The target is the Rho-binding antiterminator from Prolixibacteraceae.

Target sequence: MKLPYLPVDLDFSEQIKKTISGNKPITVHYFEKKNEVETVKGLARKIAARNNGEFIVFENGEKIRLDRIIVFDGKPGPAYDEYDSYALACLDCMGGMD

Starting minibinder: SRFEEFLQALEELAKDFPPEAQKKARRYIREIRENAKSVKKVSKIILEFLSELSEYLSTKQSKAVFKLLFKIKQALKEELAQQ

Folding the sequences together gives this model.
Amino acid sequence: MKLPYLPVDLDFSEQIKKTISGNKPITVHYFEKKNEVETVKGLARKIAARNNGEFIVFENGEKIRLDRIIVFDGKPGPAYDEYDSYALACLDCMGGMD
Amino acid sequence: SRFEEFLQALEELAKDFPPEAQKKARRYIREIRENAKSVKKVSKIILEFLSELSEYLSTKQSKAVFKLLFKIKQALKEELAQQ
Repeated sequence: MKLPYLPVDLDFSEQIKKTISGNKPITVHYFEKKNEVETVKGLARKIAARNNGEFIVFENGEKIRLDRIIVFDGKPGPAYDEYDSYALACLDCMGGMD
Repeated sequence: SRFEEFLQALEELAKDFPPEAQKKARRYIREIRENAKSVKKVSKIILEFLSELSEYLSTKQSKAVFKLLFKIKQALKEELAQQ
């Protein structure tokens, strides 16, 4: 991901860790690219630190940078306001092409 | 109205859900209609929908529902701003 990593709130990081320990499939909606919404569903395995930020790693190998999460398991993530604000500006632009 | 058009699209999409999820979706859609004067309440109902329905839906269905729920919210914001 080319965007600079913005560290996430400790409360959100702890929420992820608690959810992972619950060992239950979850759904995450996130920005894959600047304006492109993607969805992953499955078991989250861990949070992995890399040079360009922290990532949630799913059992299927999907890696999602924490600051690009829009909705985490039904709760607002760090990018929620960004998506909500963008959606106000353009209904036809929301979530890319489908 | 665009708000109602998107709600009807969500009702149509929900026909492809498992039966238990269809019942839950109909209840949430009713709550959205009943609270169509408040973007804040609709925003809360949308998150509750995502939270409760996710375990019943495929990844593709979850993505479609996510996008449509936010279209409903934005259409409501536009409609109320015209009043």

All structures and outcomes here are computer predictions, and real binding may differ.

## Mutant 1

What does p.Glu55Tyr + p.Phe66Val do to the starting binder?

It ranks far worse, with no reliable binding pose. Phe66, in the binder's fourth helix, lies against target His29, Val37, Ile70, Val71 and Tyr83, while Glu55 only grazes target Lys41. Valine is probably too small for that largely hydrophobic patch, though Tyr55 may share the blame.

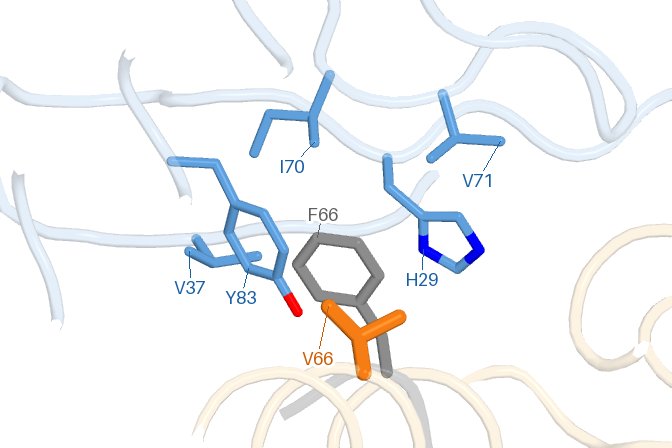
Close-up of p.Phe66Val by target His29, Val37, Ile70, Val71 and Tyr83, with the old side chain gray, the new orange and target residues blue. Throughout, dashed lines are the polar contacts of just the one model drawn; some don't hold up in repeat predictions, and the text doesn't count them.

## Mutant 2

How does p.Lys63Leu + p.Phe70Ile fare?

It scores below the starting design. In helix 4, Leu63 touches target Val37 and Thr39 but cannot keep lysine's salt bridge to target Glu38. Ile70 holds target Tyr83 and loses Tyr80, both of which phenylalanine reaches. Either loss could matter.

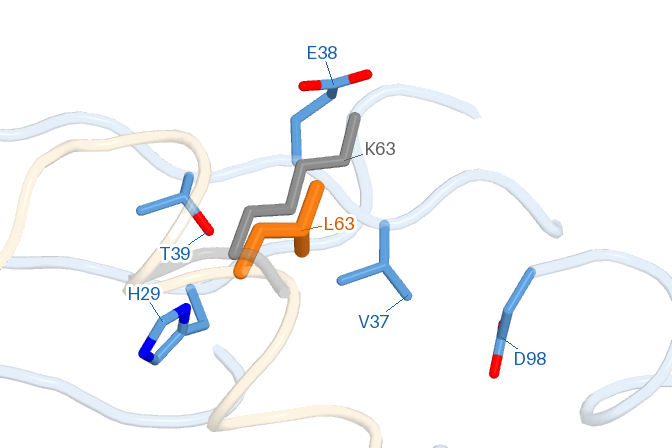
The p.Lys63Leu site with target Val37, Glu38 and Thr39.

## Mutant 3

Where does p.Phe66Ile + p.Gln74Phe place?

It ranks worse than the start. Ile66 no longer reaches target Val37 or Ile70. Further along helix 4, Phe74 lacks glutamine's hydrogen bond to target Asp84 and its contact with Leu91. Both sites stay greasy, yet each seems to fit less fully.

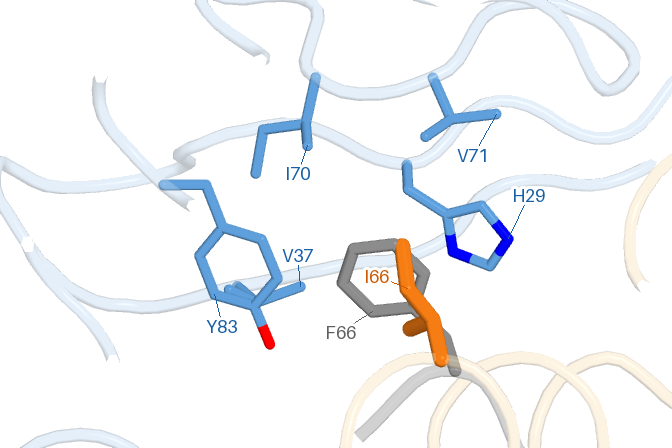
The p.Phe66Ile site amid target His29, Val37, Ile70, Val71 and Tyr83.

## Mutant 4

What follows from p.Phe70Val + p.Ala75Val?

The mutant scores far below the start. Val70 keeps target Tyr83 but loses Tyr80, and position 75 stays marginal, brushing target Leu88 instead of Leu91. Binder Gln74 also loses target Ala87 and Leu91, and binder Lys77 its salt bridge, suggesting that helix 4 sits differently.

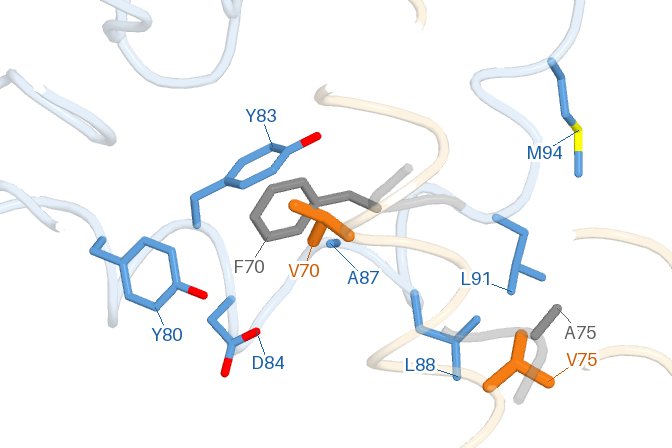
Both p.Phe70Val and p.Ala75Val, near target Tyr80, Tyr83, Leu88 and Leu91.

## Mutant 5

How does p.Leu47Ile + p.Lys67Leu compare?

It ranks about level, and the starting design is kept. In helix 3, Ile47 preserves the contact with target Pro76 and adds Tyr80. Leu67 gives up a salt bridge to target Asp98 and makes only glancing contacts. That bridge may be dispensable, or the substitutions may offset each other.

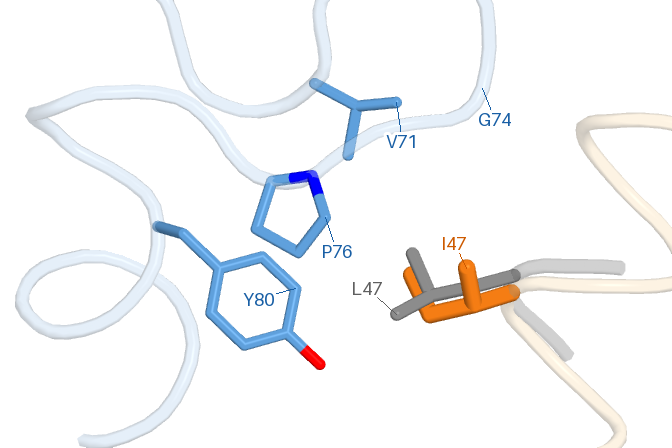
The p.Leu47Ile site beside target Pro76 and Tyr80.

## Mutant 6

What is the effect of p.Leu50Lys + p.Phe66Tyr?

This pair ranks far worse, and no dependable complex emerges. Leu50, in helix 3, skims target His29, Val71 and Gly74, near the patch Phe66 occupies. Adding a charge and a hydroxyl there could bury polar groups without partners.

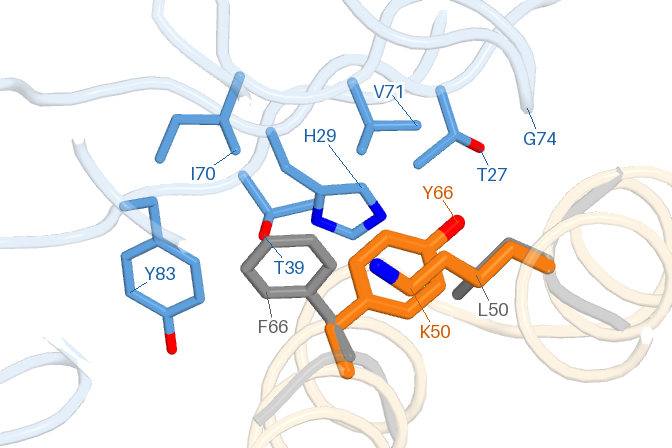
Both p.Leu50Lys and p.Phe66Tyr, overlaid on the earlier pose near target His29, Ile70, Val71 and Tyr83.

## Mutant 7

What happens with p.Leu47Phe + p.Ala75Thr?

It scores far below the start, its placement on the target uncertain. Leu47 originally rests on target Pro76, and Ala75 hardly meets target Leu91. An aromatic ring may crowd the proline, and threonine suits a helix less well than alanine.

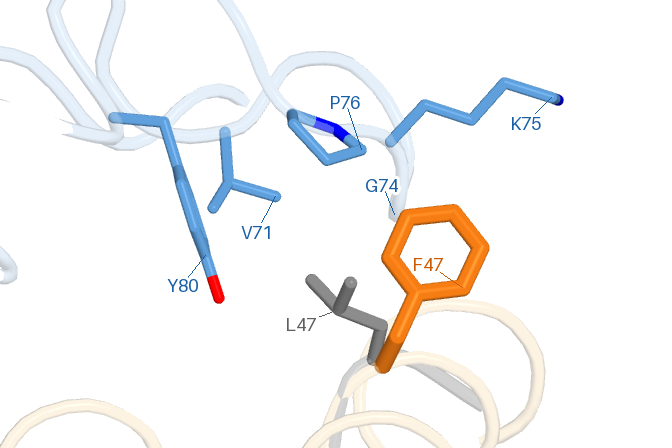
The p.Leu47Phe substitution, overlaid on the earlier pose by target Pro76 and Tyr80.

## Mutant 8

How does the binder respond to p.Lys73Gln + p.Glu78Ala?

It ranks worse. In helix 4, Lys73 hydrogen-bonds to target Tyr80 and pairs with the charge of Asp84. Gln73 touches target Tyr83 and offers Asp84 only a neutral hydrogen bond, while Ala78 loses target Leu91. Binder Lys63's salt bridge also disappears, so the cost may be spread out.

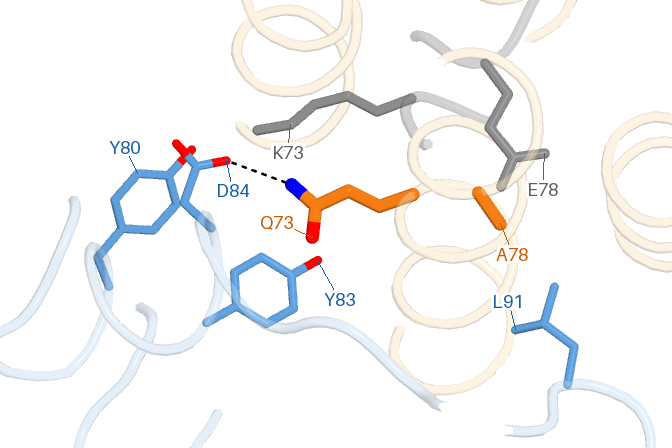
Both p.Lys73Gln and p.Glu78Ala, with target Tyr80, Tyr83, Asp84 and Leu91.

## Mutant 9

What comes of p.Gln74Tyr + p.Lys77Ile?

The result scores below the start. Tyr74 keeps glutamine's partners and adds a hydrogen bond to the backbone of target Asp84. Ile77 still touches target Leu88 but forfeits the salt bridge to Asp84. That loss may outweigh the gain, or tyrosine may be too bulky.

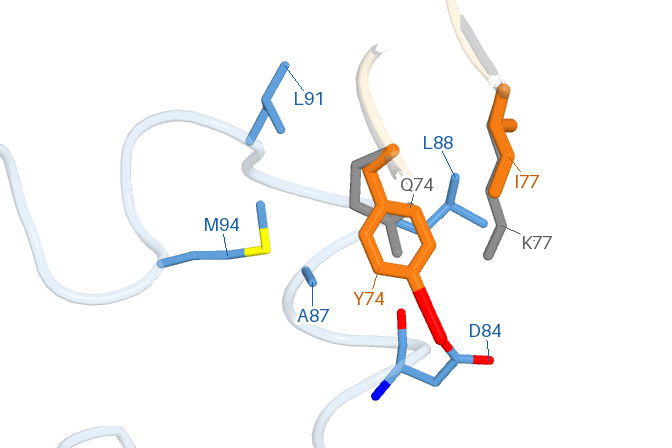
Both p.Gln74Tyr and p.Lys77Ile, against target Asp84, Ala87, Leu88 and Leu91.

## Mutant 10

Where does p.Leu50Tyr + p.Ser54Thr land?

It ranks far worse. Tyr50 turns leucine's light touches into packing on target His29, Val71 and Gly74, and hydrogen-bonds to His29. Thr54, also in helix 3, keeps serine's backbone hydrogen bond to target Lys41 and adds bonds to Thr27 and Lys41. These richer contacts do not explain the drop.

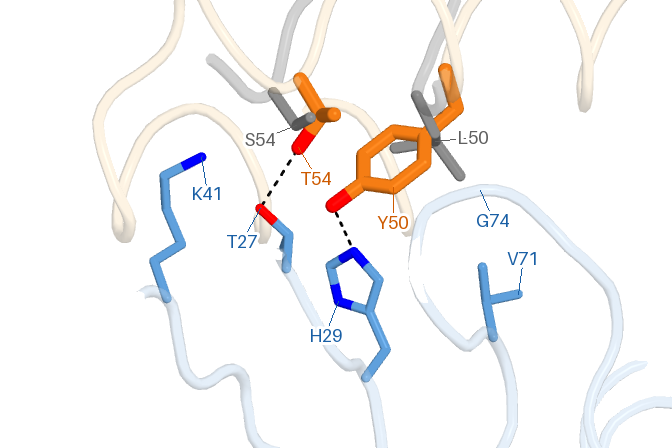
Both p.Leu50Tyr and p.Ser54Thr, with target Thr27, His29, Lys41 and Val71.

## Mutant 11

What does p.Ala75Val + p.Lys77Tyr change?

The mutant scores below the start. Val75 now sits against target Leu91, and Tyr77 retains target Leu88 but has no charge to pair with Asp84. The added hydrophobic contact apparently does not repay the other changes.

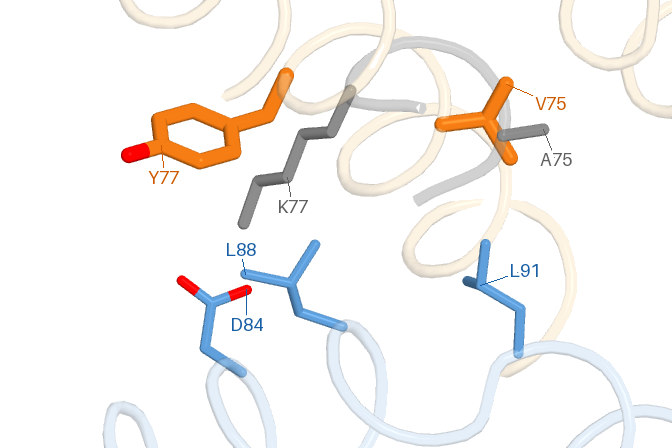
Both p.Ala75Val and p.Lys77Tyr, near target Asp84, Leu88 and Leu91.

## Mutant 12

How does p.Lys63Asn + p.Phe70Ile perform?

It ranks worse than the start. Asn63 trades the salt bridge with target Glu38 for a hydrogen bond to Thr39. Ile70 reaches both target Tyr80 and Tyr83 this time, so the likely costs are the missing charge, the missing ring, or both.

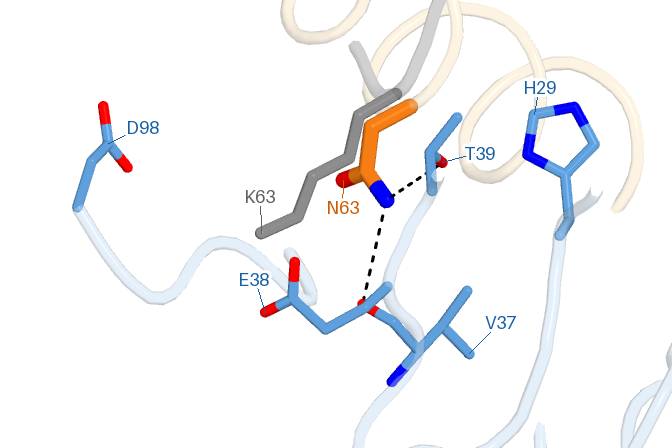
The p.Lys63Asn site with target Val37, Glu38 and Thr39.

## Mutant 13

What results from p.Leu47Tyr + p.Lys77Phe?

It scores far below the start and finds no convincing pose. One ring replaces the leucine on target Pro76, and another replaces a lysine paired with target Asp84. Other uncharged residues at 77 still allow a pose, which points tentatively to crowding at 47.

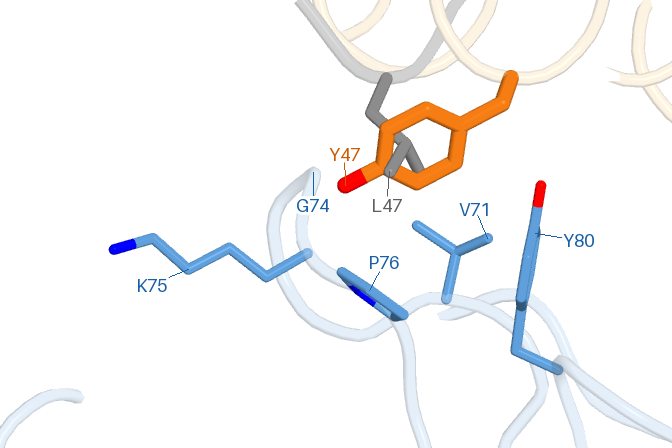
The p.Leu47Tyr site near target Pro76 and Tyr80.

## Mutant 14

How does p.Leu47Gln + p.Lys71Ala turn out?

It ranks worse. Gln47 still meets target Pro76, though a polar amide probably suits that nonpolar ring less than leucine does. In helix 4, Ala71 touches target Leu91 where lysine touched Met94, and binder Gln74 loses Leu91.

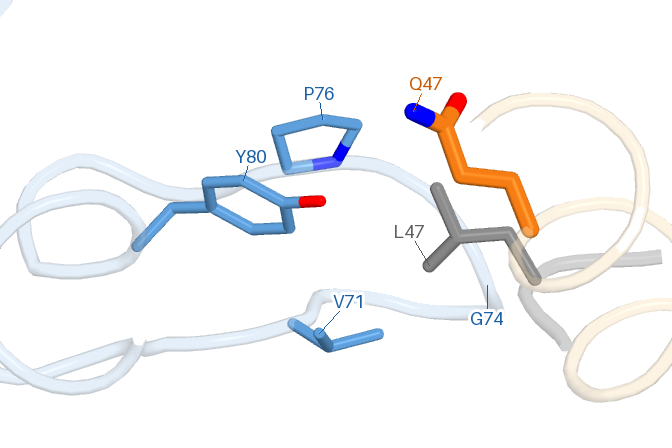
The p.Leu47Gln site beside target Pro76 and Tyr80.

## Mutant 15

What do we get from p.Phe70Met + p.Lys73Leu?

This mutant scores below the start. Met70 maintains contact with target Tyr80 and Tyr83, but with a flexible chain in place of a flat ring. Leu73 drops both the hydrogen bond to Tyr80 and the salt bridge to target Asp84. New contacts elsewhere do not appear to compensate.

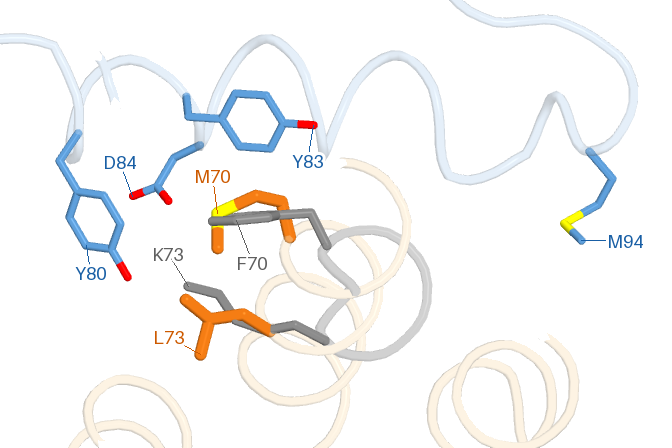
Both p.Phe70Met and p.Lys73Leu, with target Tyr80, Tyr83 and Asp84.

## Mutant 16

What happens when p.Leu50Tyr + p.Phe70Ile are combined?

The pair ranks far worse, without a trustworthy pose. It enlarges the residue facing target His29 and Val71 and shrinks the one against Tyr80 and Tyr83. The other Ile70 mutants fall less, while the other Tyr50 mutant falls sharply too, making Tyr50 the stronger suspect.

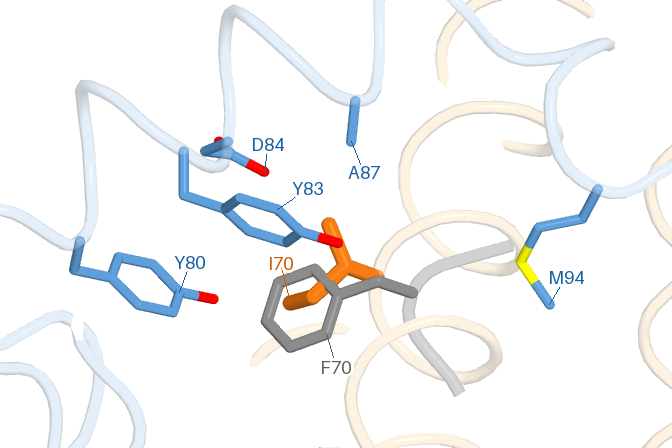
The p.Phe70Ile site by target Tyr80 and Tyr83.

## Mutant 17

How does p.Leu47Lys + p.Ser54Ala measure up?

It scores far below the start, and its position on the target is unresolved. Lysine brings a charge to the nonpolar contact with target Pro76. Alanine could in principle keep Ser54's backbone hydrogen bond to target Lys41, so Lys47 seems the likelier cause.

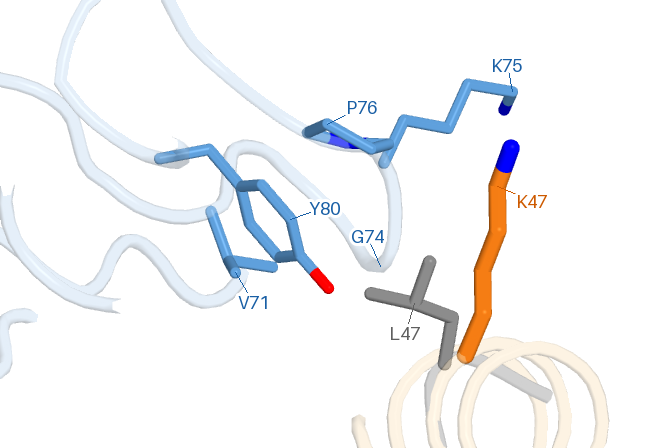
The p.Leu47Lys substitution, overlaid on the earlier pose near target Pro76 and Tyr80.

## Mutant 18

What does p.Ser43Glu + p.Thr59Val bring?

It scores above the start and becomes the best design so far. Ser43, in helix 3, has no lasting target contact, whereas the longer Glu43 lies against target Tyr80 and hydrogen-bonds to it, despite the nearby negative charge of Asp84. Early in helix 4, Val59 swaps threonine's hydroxyl for a methyl, keeping target Thr39 and adding Lys41. Either substitution, or both, could supply the gain.

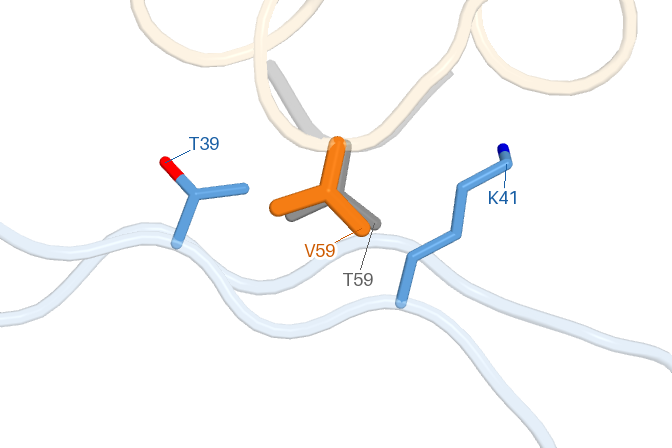
The p.Thr59Val site against target Thr39 and Lys41.

## Mutant 19

With Glu43 and Val59 in place, what does p.Ser54Asp + p.Gln74His do?

It ranks better than the best design so far, and both substitutions are kept. Asp54 retains the backbone hydrogen bond to target Lys41, touches Thr27 and hydrogen-bonds to His29. His74 keeps target Ala87, Leu88 and Leu91, and now rests on Asp84, bonding to its backbone as well as its side chain. Binder Ser62 gains a hydrogen bond to target Lys41.

Together these seem to outweigh the loss of binder Lys73's bond to target Tyr80 and binder Lys77's salt bridge. Tyr74 makes the same contacts as His74 in a mutant that ranks worse, so ring size or the accompanying substitutions probably matter.

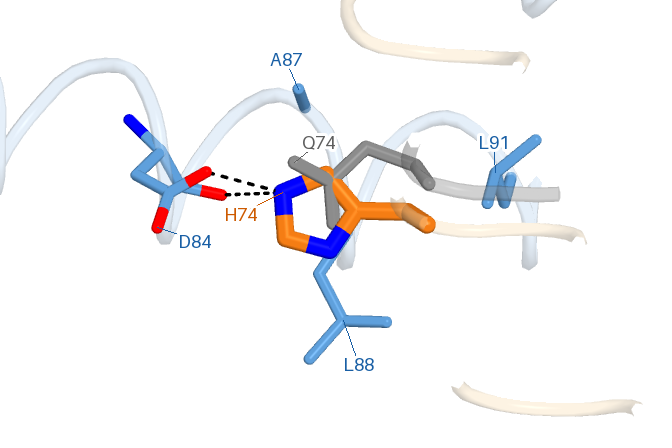
The p.Gln74His site with target Asp84, Ala87, Leu88 and Leu91.

## What the predictions favor

The best design overall carries p.Ser43Glu + p.Ser54Asp + p.Thr59Val + p.Gln74His. It ranks better than the start, and its interface is predicted with confidence.

Final sequence: SRFEEFLQALEELAKDFPPEAQKKARRYIREIRENAKSVKKVEKIILEFLSELDEYLSVKQSKAVFKLLFKIKHALKEELAQQ

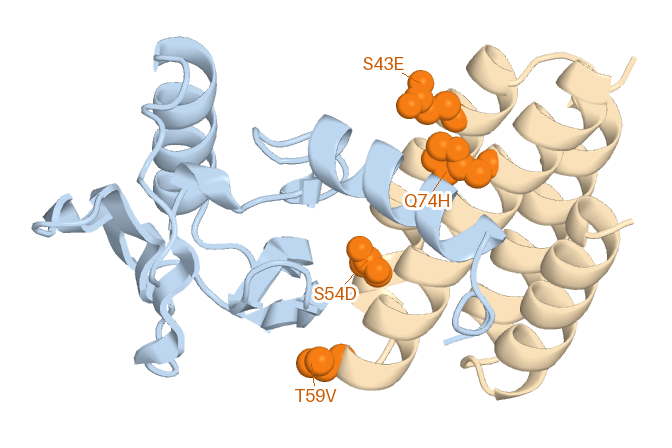
The final complex, with the target pale blue, the binder pale orange and side chains that differ from the start as orange spheres.

Because every mutant pairs substitutions, preferences at single positions are inferences. The predictions favor an aromatic core on helix 4, with binder Phe66 on the target's His29, Val37, Ile70, Val71 and Tyr83, and binder Phe70 on its Tyr80 and Tyr83. Helix 3 does best with a medium aliphatic residue at 47, against target Pro76, and with leucine left at 50.

Around that core, they favor lysines at binder positions 63 and 73 to pair with target Glu38 and Asp84, and valine at 59 against target Thr39 and Lys41. The preferred polar additions are Glu43 for target Tyr80, Asp54 for target His29, and His74, which both bonds to target Asp84 and covers the nonpolar surface beside it. The salt bridges from binder Lys67 and Lys77 look less essential, since the final design has neither.

The predictions argue against replacing either core phenylalanine, putting aromatic or positively charged residues at 47 or 50, and neutralizing Lys63 or Lys73. Extra contacts alone are no assurance of stronger predicted binding.